The target was a glycosyltransferase family 2 protein from Megasphaera, possibly just one domain of it. The site was a largely helical surface with adjoining loops, and the binder was a 116-residue nanobody.

Target sequence: MNSIELSVITPAYNAGKTIGCCLDSLLQSVQQAPVESICVDDGSKDDTWDILQSYSKKYDCLRVFHKENGGVGSARSLGLSQANGNYVA

Starting nanobody: EVKLVESGGGLVQPGGSLRLSCAASGSISSFKLVGWYRQTPGKQRDLVADITRSGYLVYGDSVKGRFTISRDNTKNTVYLQMNSLKPEDTAVYYCYGRLSRRRDYWGQGTQVTVSS

Backbone model:
């Protein structure tokens, strides 16, 4: 039984203008909780992936993954396969 | 081959300011991301600040509001303005740049010491 209760999965595609604000809000609220955040970059063409990598260095509770573009469902599926929480959202 | 060379480190009293510079031998505008990390003895390198090609800024929580990263593509230089310095900011500061997923570059580091 791992100590993580909830895995929050966030797919991202060409979200360079918005992903930072999203992560700041989410990660500040869960930093002290048994929660992991998983972000999957779905083959973005902008700087989304680089921003995600910077955030993963800033927040220990954030795990980030990158894949070739395949749509939101494929990104969520990858995130689900990496989740360590008892519950997923 | 790209080289990153840091300068501007030194000894300063608490509450003081320093400006670090990182000069690149190649075009800094080619980097997807450039920034600064720091390391104290016995610890891992921590992100201080970075900036993407499009200008998105990320700061470590302990330096946000006190440090400012900027870059000047015409001078191939990245700057870190450090204000309101504290003893816990004492570290070796490394310039960092990512050109592509497997082409990361690190400077040799510059010592910053904050001591009364």
């Amino acid at each position: 039984m791992n100590s993580i209760e909830l895995s929050v999965i966030t797919p991202a595609y060409n979200a360079g203008k918005t992903i930072g604000c999203c992560l700041d809000s989410l990660l500040q609220s869960v930093q002290q909780a048994p929660v992991e955040s998983i972000c999957v970059d779905d083959g973005s063409k902008d700087d989304t992936w680089d921003i995600l990598q910077s955030y993963s260095k800033k927040y220990d509770c954030l795990r980030v993954f990158h894949k070739e573009n395949g749509g939101v469902g494929s990104a969520r599926s990858l995130g689900l396969s990496q989740a360590n929480g008892n519950y997923v959202a | 081959e790209v080289k990153l060379v840091e300068s501007g480190g030194g000894l300063v009293q608490p509450g003081g300011s320093l400006r670090l510079s990182c000069a690149a031998s190649g075009s800094i505008s080619s980097f997807k991301l450039v920034g600064w990390y720091r390391q104290t003895p016995g610890k891992q390198r921590d992100l201080v600040a970075d900036i993407t090609r499009s200008g998105y800024l990320v700061y470590g929580d302990s330096v946000k509001g006190r440090f400012t990263i900027s870059r000047d593509n015409t001078k191939n230089t990245v700057y870190l303005q450090m204000n309101s310095l504290k003893p816990e900011d004492t570290a070796v500061y490394y310039c960092y740049g990512r050109l592509s997923r497997r082409r990361d570059y690190w400077g040799q580091g510059t010592q910053v010491t904050v001591s009364s």

Numbering is sequential along each chain, with no antibody scheme applied. The site centred on target W49 to K58, flanked by the acidic loop at D46 and D47 and a neighbouring helix at G20. All structures and binding outcomes here are predictions, with no experiments behind them. Each step changed the template, meaning the best design so far.

## Step 1: L33F

L33F was predicted to bind more weakly than the template. Binder L33, in CDR1, had only grazed target D50 and S54, and the variant could not be placed reliably. The ring may have been too bulky.

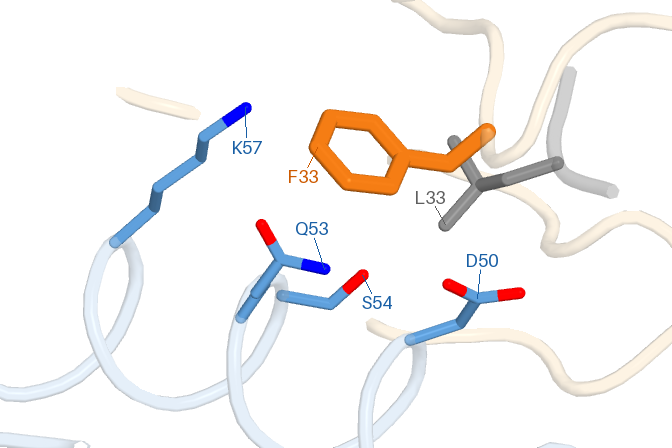
L33F near target D50, Q53, S54 and K57, with the old side chain gray, the new one orange and target residues blue. Throughout, dashed lines are the polar contacts of just the one model drawn; the text counts only contacts that most of the models share.

## Step 2: T52I+S54D

Carrying T52I+S54D, the binder formed a far weaker modelled interaction. Both original CDR2 residues had hydrogen-bonded to target D47. Isoleucine lacks a hydroxyl and aspartate brings a like charge, so either could explain why no clear pose emerged.

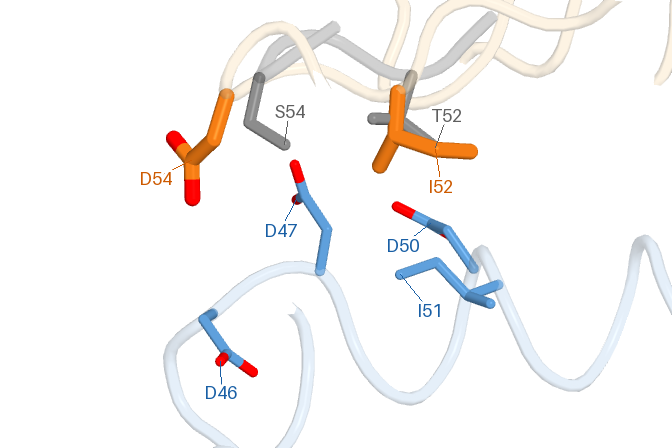
T52I+S54D beside target D46, D47, D50 and I51.

## Step 3: R98F

R98F gave a much worse predicted binder, with no dependable pose. Binder R98, in CDR3, had formed a salt bridge with target D50 and a hydrogen bond to target Q53. A wholly nonpolar side chain may have suited these polar neighbours poorly.

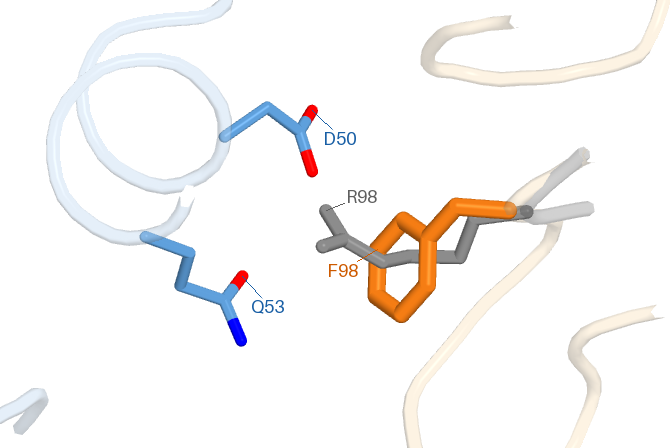
R98F laid onto the template's pose, with target D50 and Q53.

## Step 4: K32Q+Y56F

K32Q+Y56F was expected to weaken binding greatly. Binder K32 had rested against target D50, while binder Y56 in CDR2 lay against target G20, I51 and Y55 and hydrogen-bonded to the last. A charge and a hydroxyl went together and the pose became uncertain, so neither loss could be singled out.

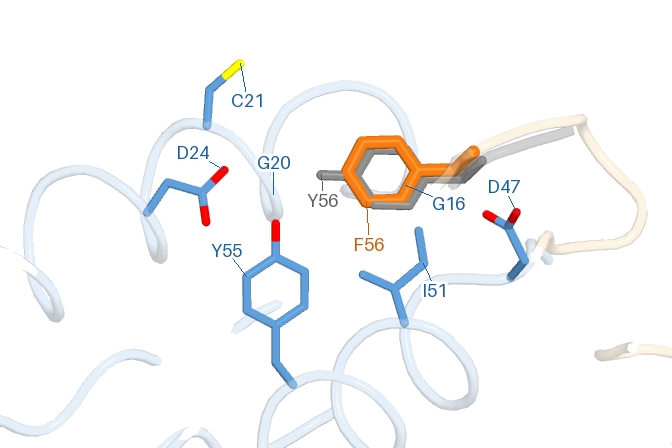
Y56F among target G16, G20, C21, D24, D47, I51 and Y55.

## Step 5: Y56R

The Y56R variant was a far weaker binder in the prediction and had no settled position. A flexible, charged arginine probably fitted poorly on the largely hydrophobic patch at target I51 and Y55 that the tyrosine had covered.

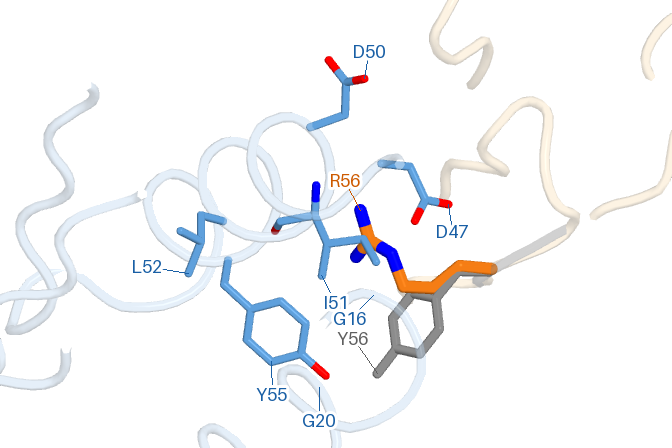
Y56R overlaid on the template's pose, near target G20, I51 and Y55.

## Step 6: K32R

With K32R, the predicted interaction was stronger than the template's. Arginine kept lysine's packing against target D50 and added a salt bridge, plausibly because its broad guanidinium group reached the carboxylate more easily. Binder L47 also met target S54, while binder Y56 stopped packing against target G20 and Y55. This variant became the template.

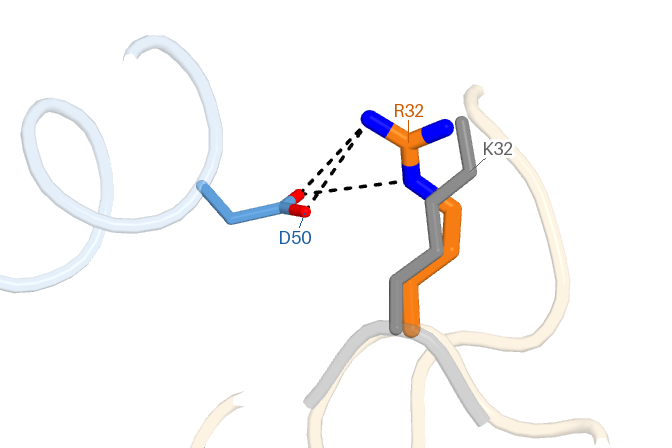
K32R next to target D50.

## Step 7: R32S+S54E+Y59P+R98K

R32S+S54E+Y59P+R98K produced a much poorer predicted binder that could not be positioned with confidence. Both arginines bridging to target D50 were replaced, and glutamate brought negative charge toward target D47. Proline may also have disturbed the backbone hydrogen bond from binder Y59 to target K58. Any of these could have contributed.

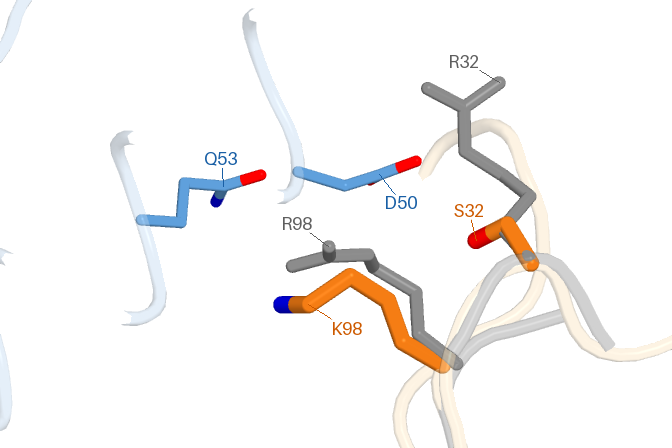
R98K and R32S laid onto the template's pose, with target D50 and Q53.

## Step 8: S54H+R101L

There was reason to expect far weaker binding from S54H+R101L. Binder S54 had hydrogen-bonded to target D47, whereas binder R101 in CDR3 had no stable partner. No trustworthy pose resulted, and the contacts did not explain so large a drop.

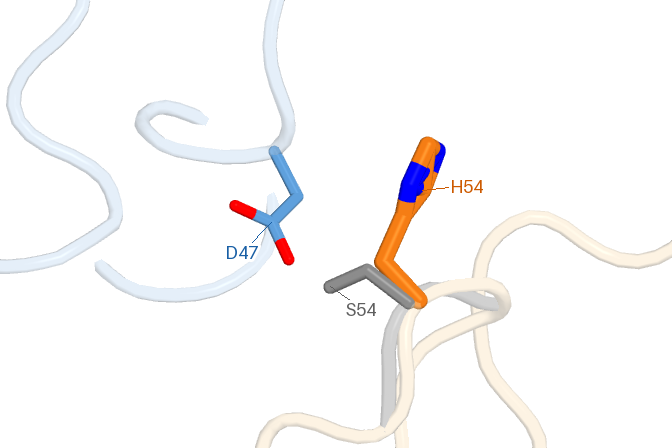
S54H superposed on the template's pose, beside target D47.

## Step 9: R32L+L33Q+T52D+Y56M

R32L+L33Q+T52D+Y56M was predicted to bind much less well, and its placement was unresolved. It removed a salt bridge to target D50, altered the lightly contacting binder L33, set an acid opposite target D47 and took the ring off target I51. Their effects could not be separated.

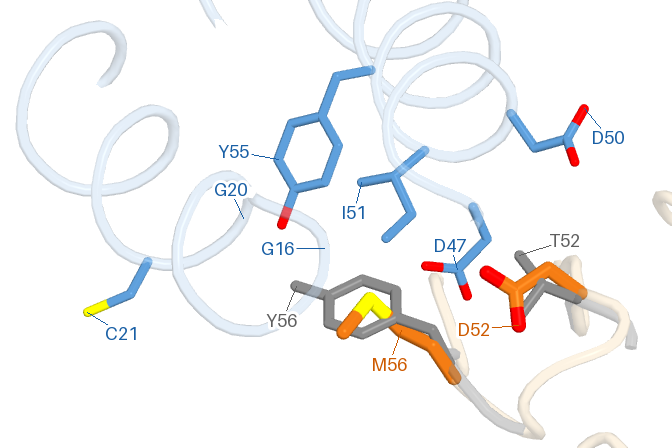
Y56M and T52D laid onto the template's pose, near target D47, D50, I51 and Y55.

## Step 10: D50S+Y56H+R98S+R101S

Carrying D50S+Y56H+R98S+R101S, the binder had a far weaker computed interaction and no convincing pose. Binder D50, Y56 and R98 had hydrogen-bonded to target S54, Y55 and Q53 respectively, and R98 had also paired with target D50. Shortening all three, along with the unengaged binder R101, probably left too little against the helix.

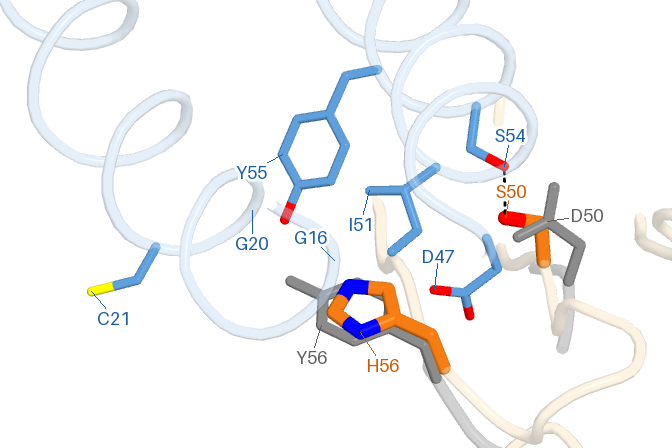
Y56H and D50S near target G20, I51, S54 and Y55.

## Step 11: D50N

D50N made a worse predicted binder. Asparagine at this CDR2 position kept the hydrogen bond to target S54. Binder T52 gained packing against target D50, and binder L47 lost it against target S54. A charged acceptor may suit the serine hydroxyl better, though the contacts did not settle this.

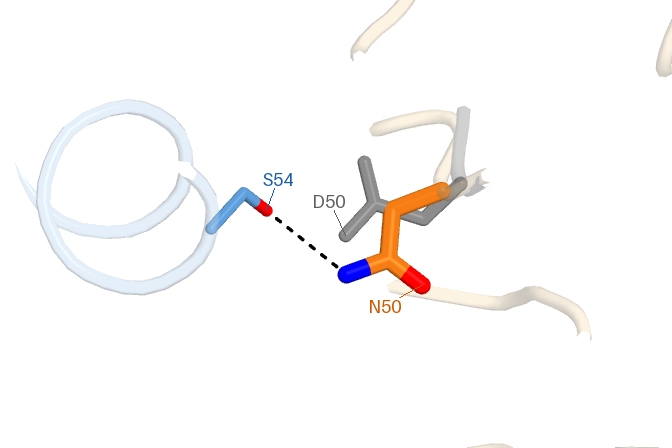
D50N facing target S54.

## Step 12: L33Y

L33Y was expected to make binding weaker. As with phenylalanine, replacing the leucine that brushed target D50 and S54 left the pose in doubt. Two aromatic substitutions with similar outcomes suggested limited room here.

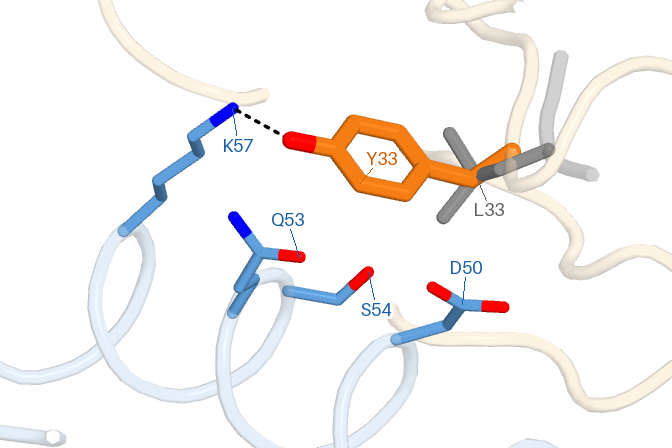
L33Y near target D50, Q53, S54 and K57.

## Step 13: V58I+R98Y

The V58I+R98Y variant was a stronger binder in the model and became the template. Binder V58 in CDR2 had lain against target S54 and Y55, and the larger isoleucine reached target I51 and Y55. Binder Y98 packed against target Q53, giving up arginine's salt bridge and hydrogen bond.

Elsewhere, binder L47 moved from target S54 to K58, and binder D50 packed against target S54. Binder Y56 lost its hydrogen bond, and binder D61 came near the like-charged target D24. Better hydrophobic packing may have outweighed these costs, but neither substitution was tested alone. The contrast with R98F could reflect the hydroxyl or the changed background.

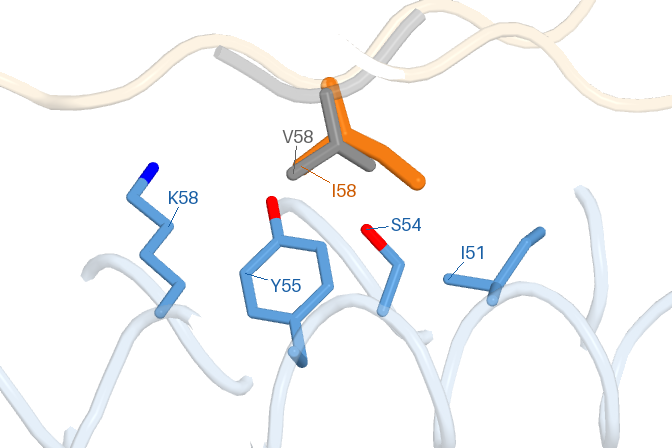
V58I among target I51, S54, Y55 and K58.

## Step 14: T52G+S54N+Y56I+Y96E

With T52G+S54N+Y56I+Y96E, the modelled interaction fell far below the template's, and no reliable pose was found. The substitutions replaced both residues hydrogen-bonded to target D47, the ring on target I51, and binder Y96 in CDR3, which had hydrogen-bonded to target K57. No single cause could be assigned.

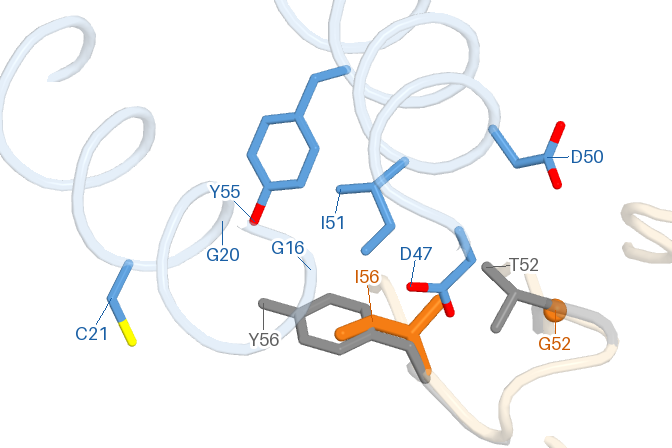
Y56I and T52G overlaid on the template's pose, near target D47, D50, I51 and Y55.

## Step 15: S54R+L99I+R101D+R103N

S54R+L99I+R101D+R103N gave a better predicted binder and was carried forward. Binder R54 packed against target D47 in place of serine's hydrogen bond, and its charge may have suited that acidic loop, although no salt bridge appeared. In CDR3, binder D101 gained a hydrogen bond to target H66, while positions 99 and 103 still made no lasting contact. Binder Y98 also hydrogen-bonded to target W49, and binder D61 was no longer close to target D24. The credit belonged to the set as a whole.

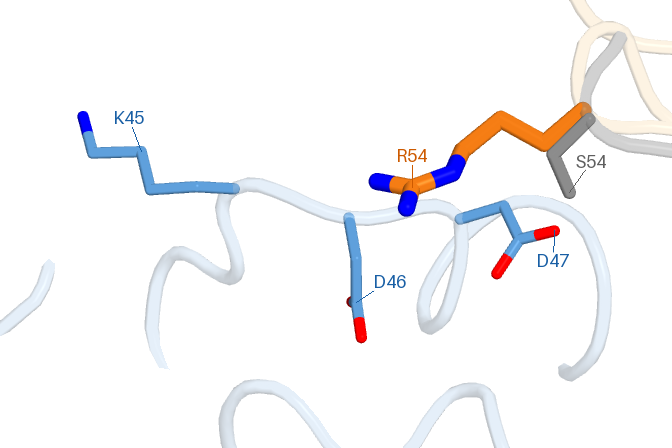
S54R beside target K45, D46 and D47.

## Step 16: R32G+D50Y+R54F+Y96W

R32G+D50Y+R54F+Y96W was expected to weaken binding sharply, and the pose was undetermined. Glycine removed the salt bridge to target D50, and bulky rings replaced the binder's partners for target S54, D47 and K57. Lost polar pairing and crowding were both plausible causes.

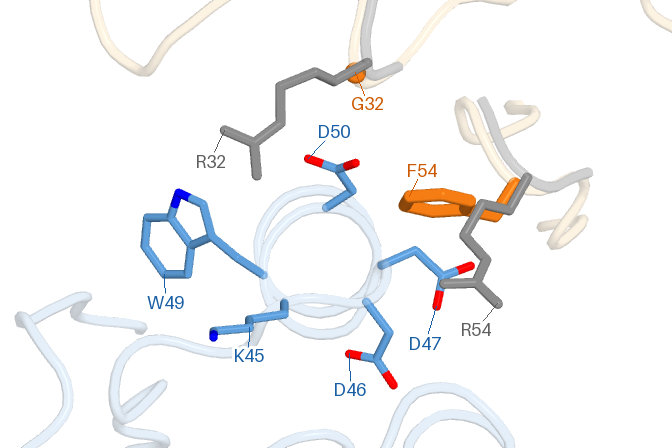
R54F and R32G near target K45, D46, D47, W49 and D50.

## Step 17: T52N

T52N was predicted to be a far weaker binder, with no well-defined pose. Binder T52 had both hydrogen-bonded to and packed against target D47. Asparagine can also donate a hydrogen bond, so threonine's compact, branched shape probably mattered too.

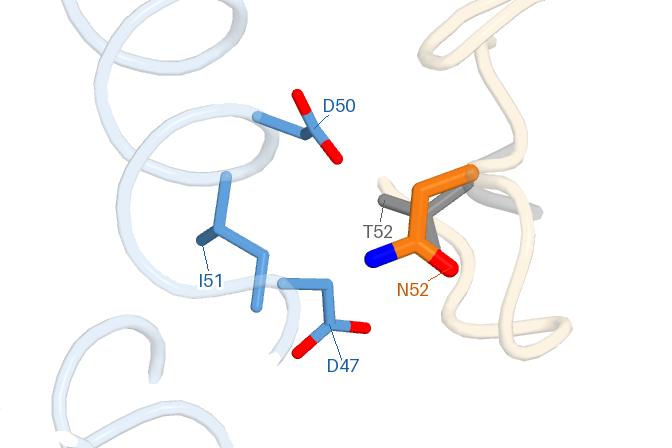
T52N laid onto the template's pose, with target D47, D50 and I51.

## The final design

The best design came from step 15 and carried K32R+S54R+V58I+R98Y+L99I+R101D+R103N. It was predicted to bind far better than the starting nanobody, although its interface was modelled with only moderate confidence.

Final sequence: EVKLVESGGGLVQPGGSLRLSCAASGSISSFRLVGWYRQTPGKQRDLVADITRRGYLIYGDSVKGRFTISRDNTKNTVYLQMNSLKPEDTAVYYCYGYISDRNDYWGQGTQVTVSS

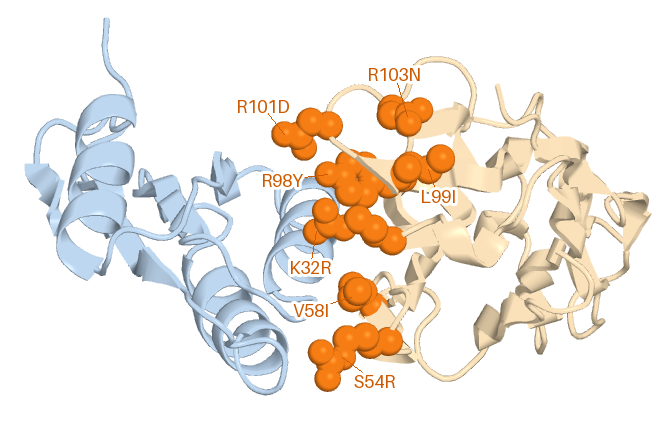
The final complex, with the target pale blue, the binder pale orange and side chains that differ from the start as orange spheres.

## What the target wanted

At the acidic end of the site, the predictions favored binder R32 paired with target D50 and binder T52 hydrogen-bonded to target D47. Along the helix, they favored binder Y56 on target I51 and binder D50 at target S54. Single substitutions supported all four choices.

Hydrophobic binder I58 on target Y55, Y98 at target W49 and Q53, R54 at target D47 and D101 at target H66 were favored only in combinations. Target K57 was met by binder Y37 and Y96, and target K58 by binder L47, the Y59 backbone and a salt bridge from D61, though none was tested alone.

The predictions argued against aromatics at binder position 33, asparagine at 50 or 52, arginine at 56 and, in the starting background, phenylalanine at 98. Acids facing target D47 also fared badly, but always alongside other substitutions.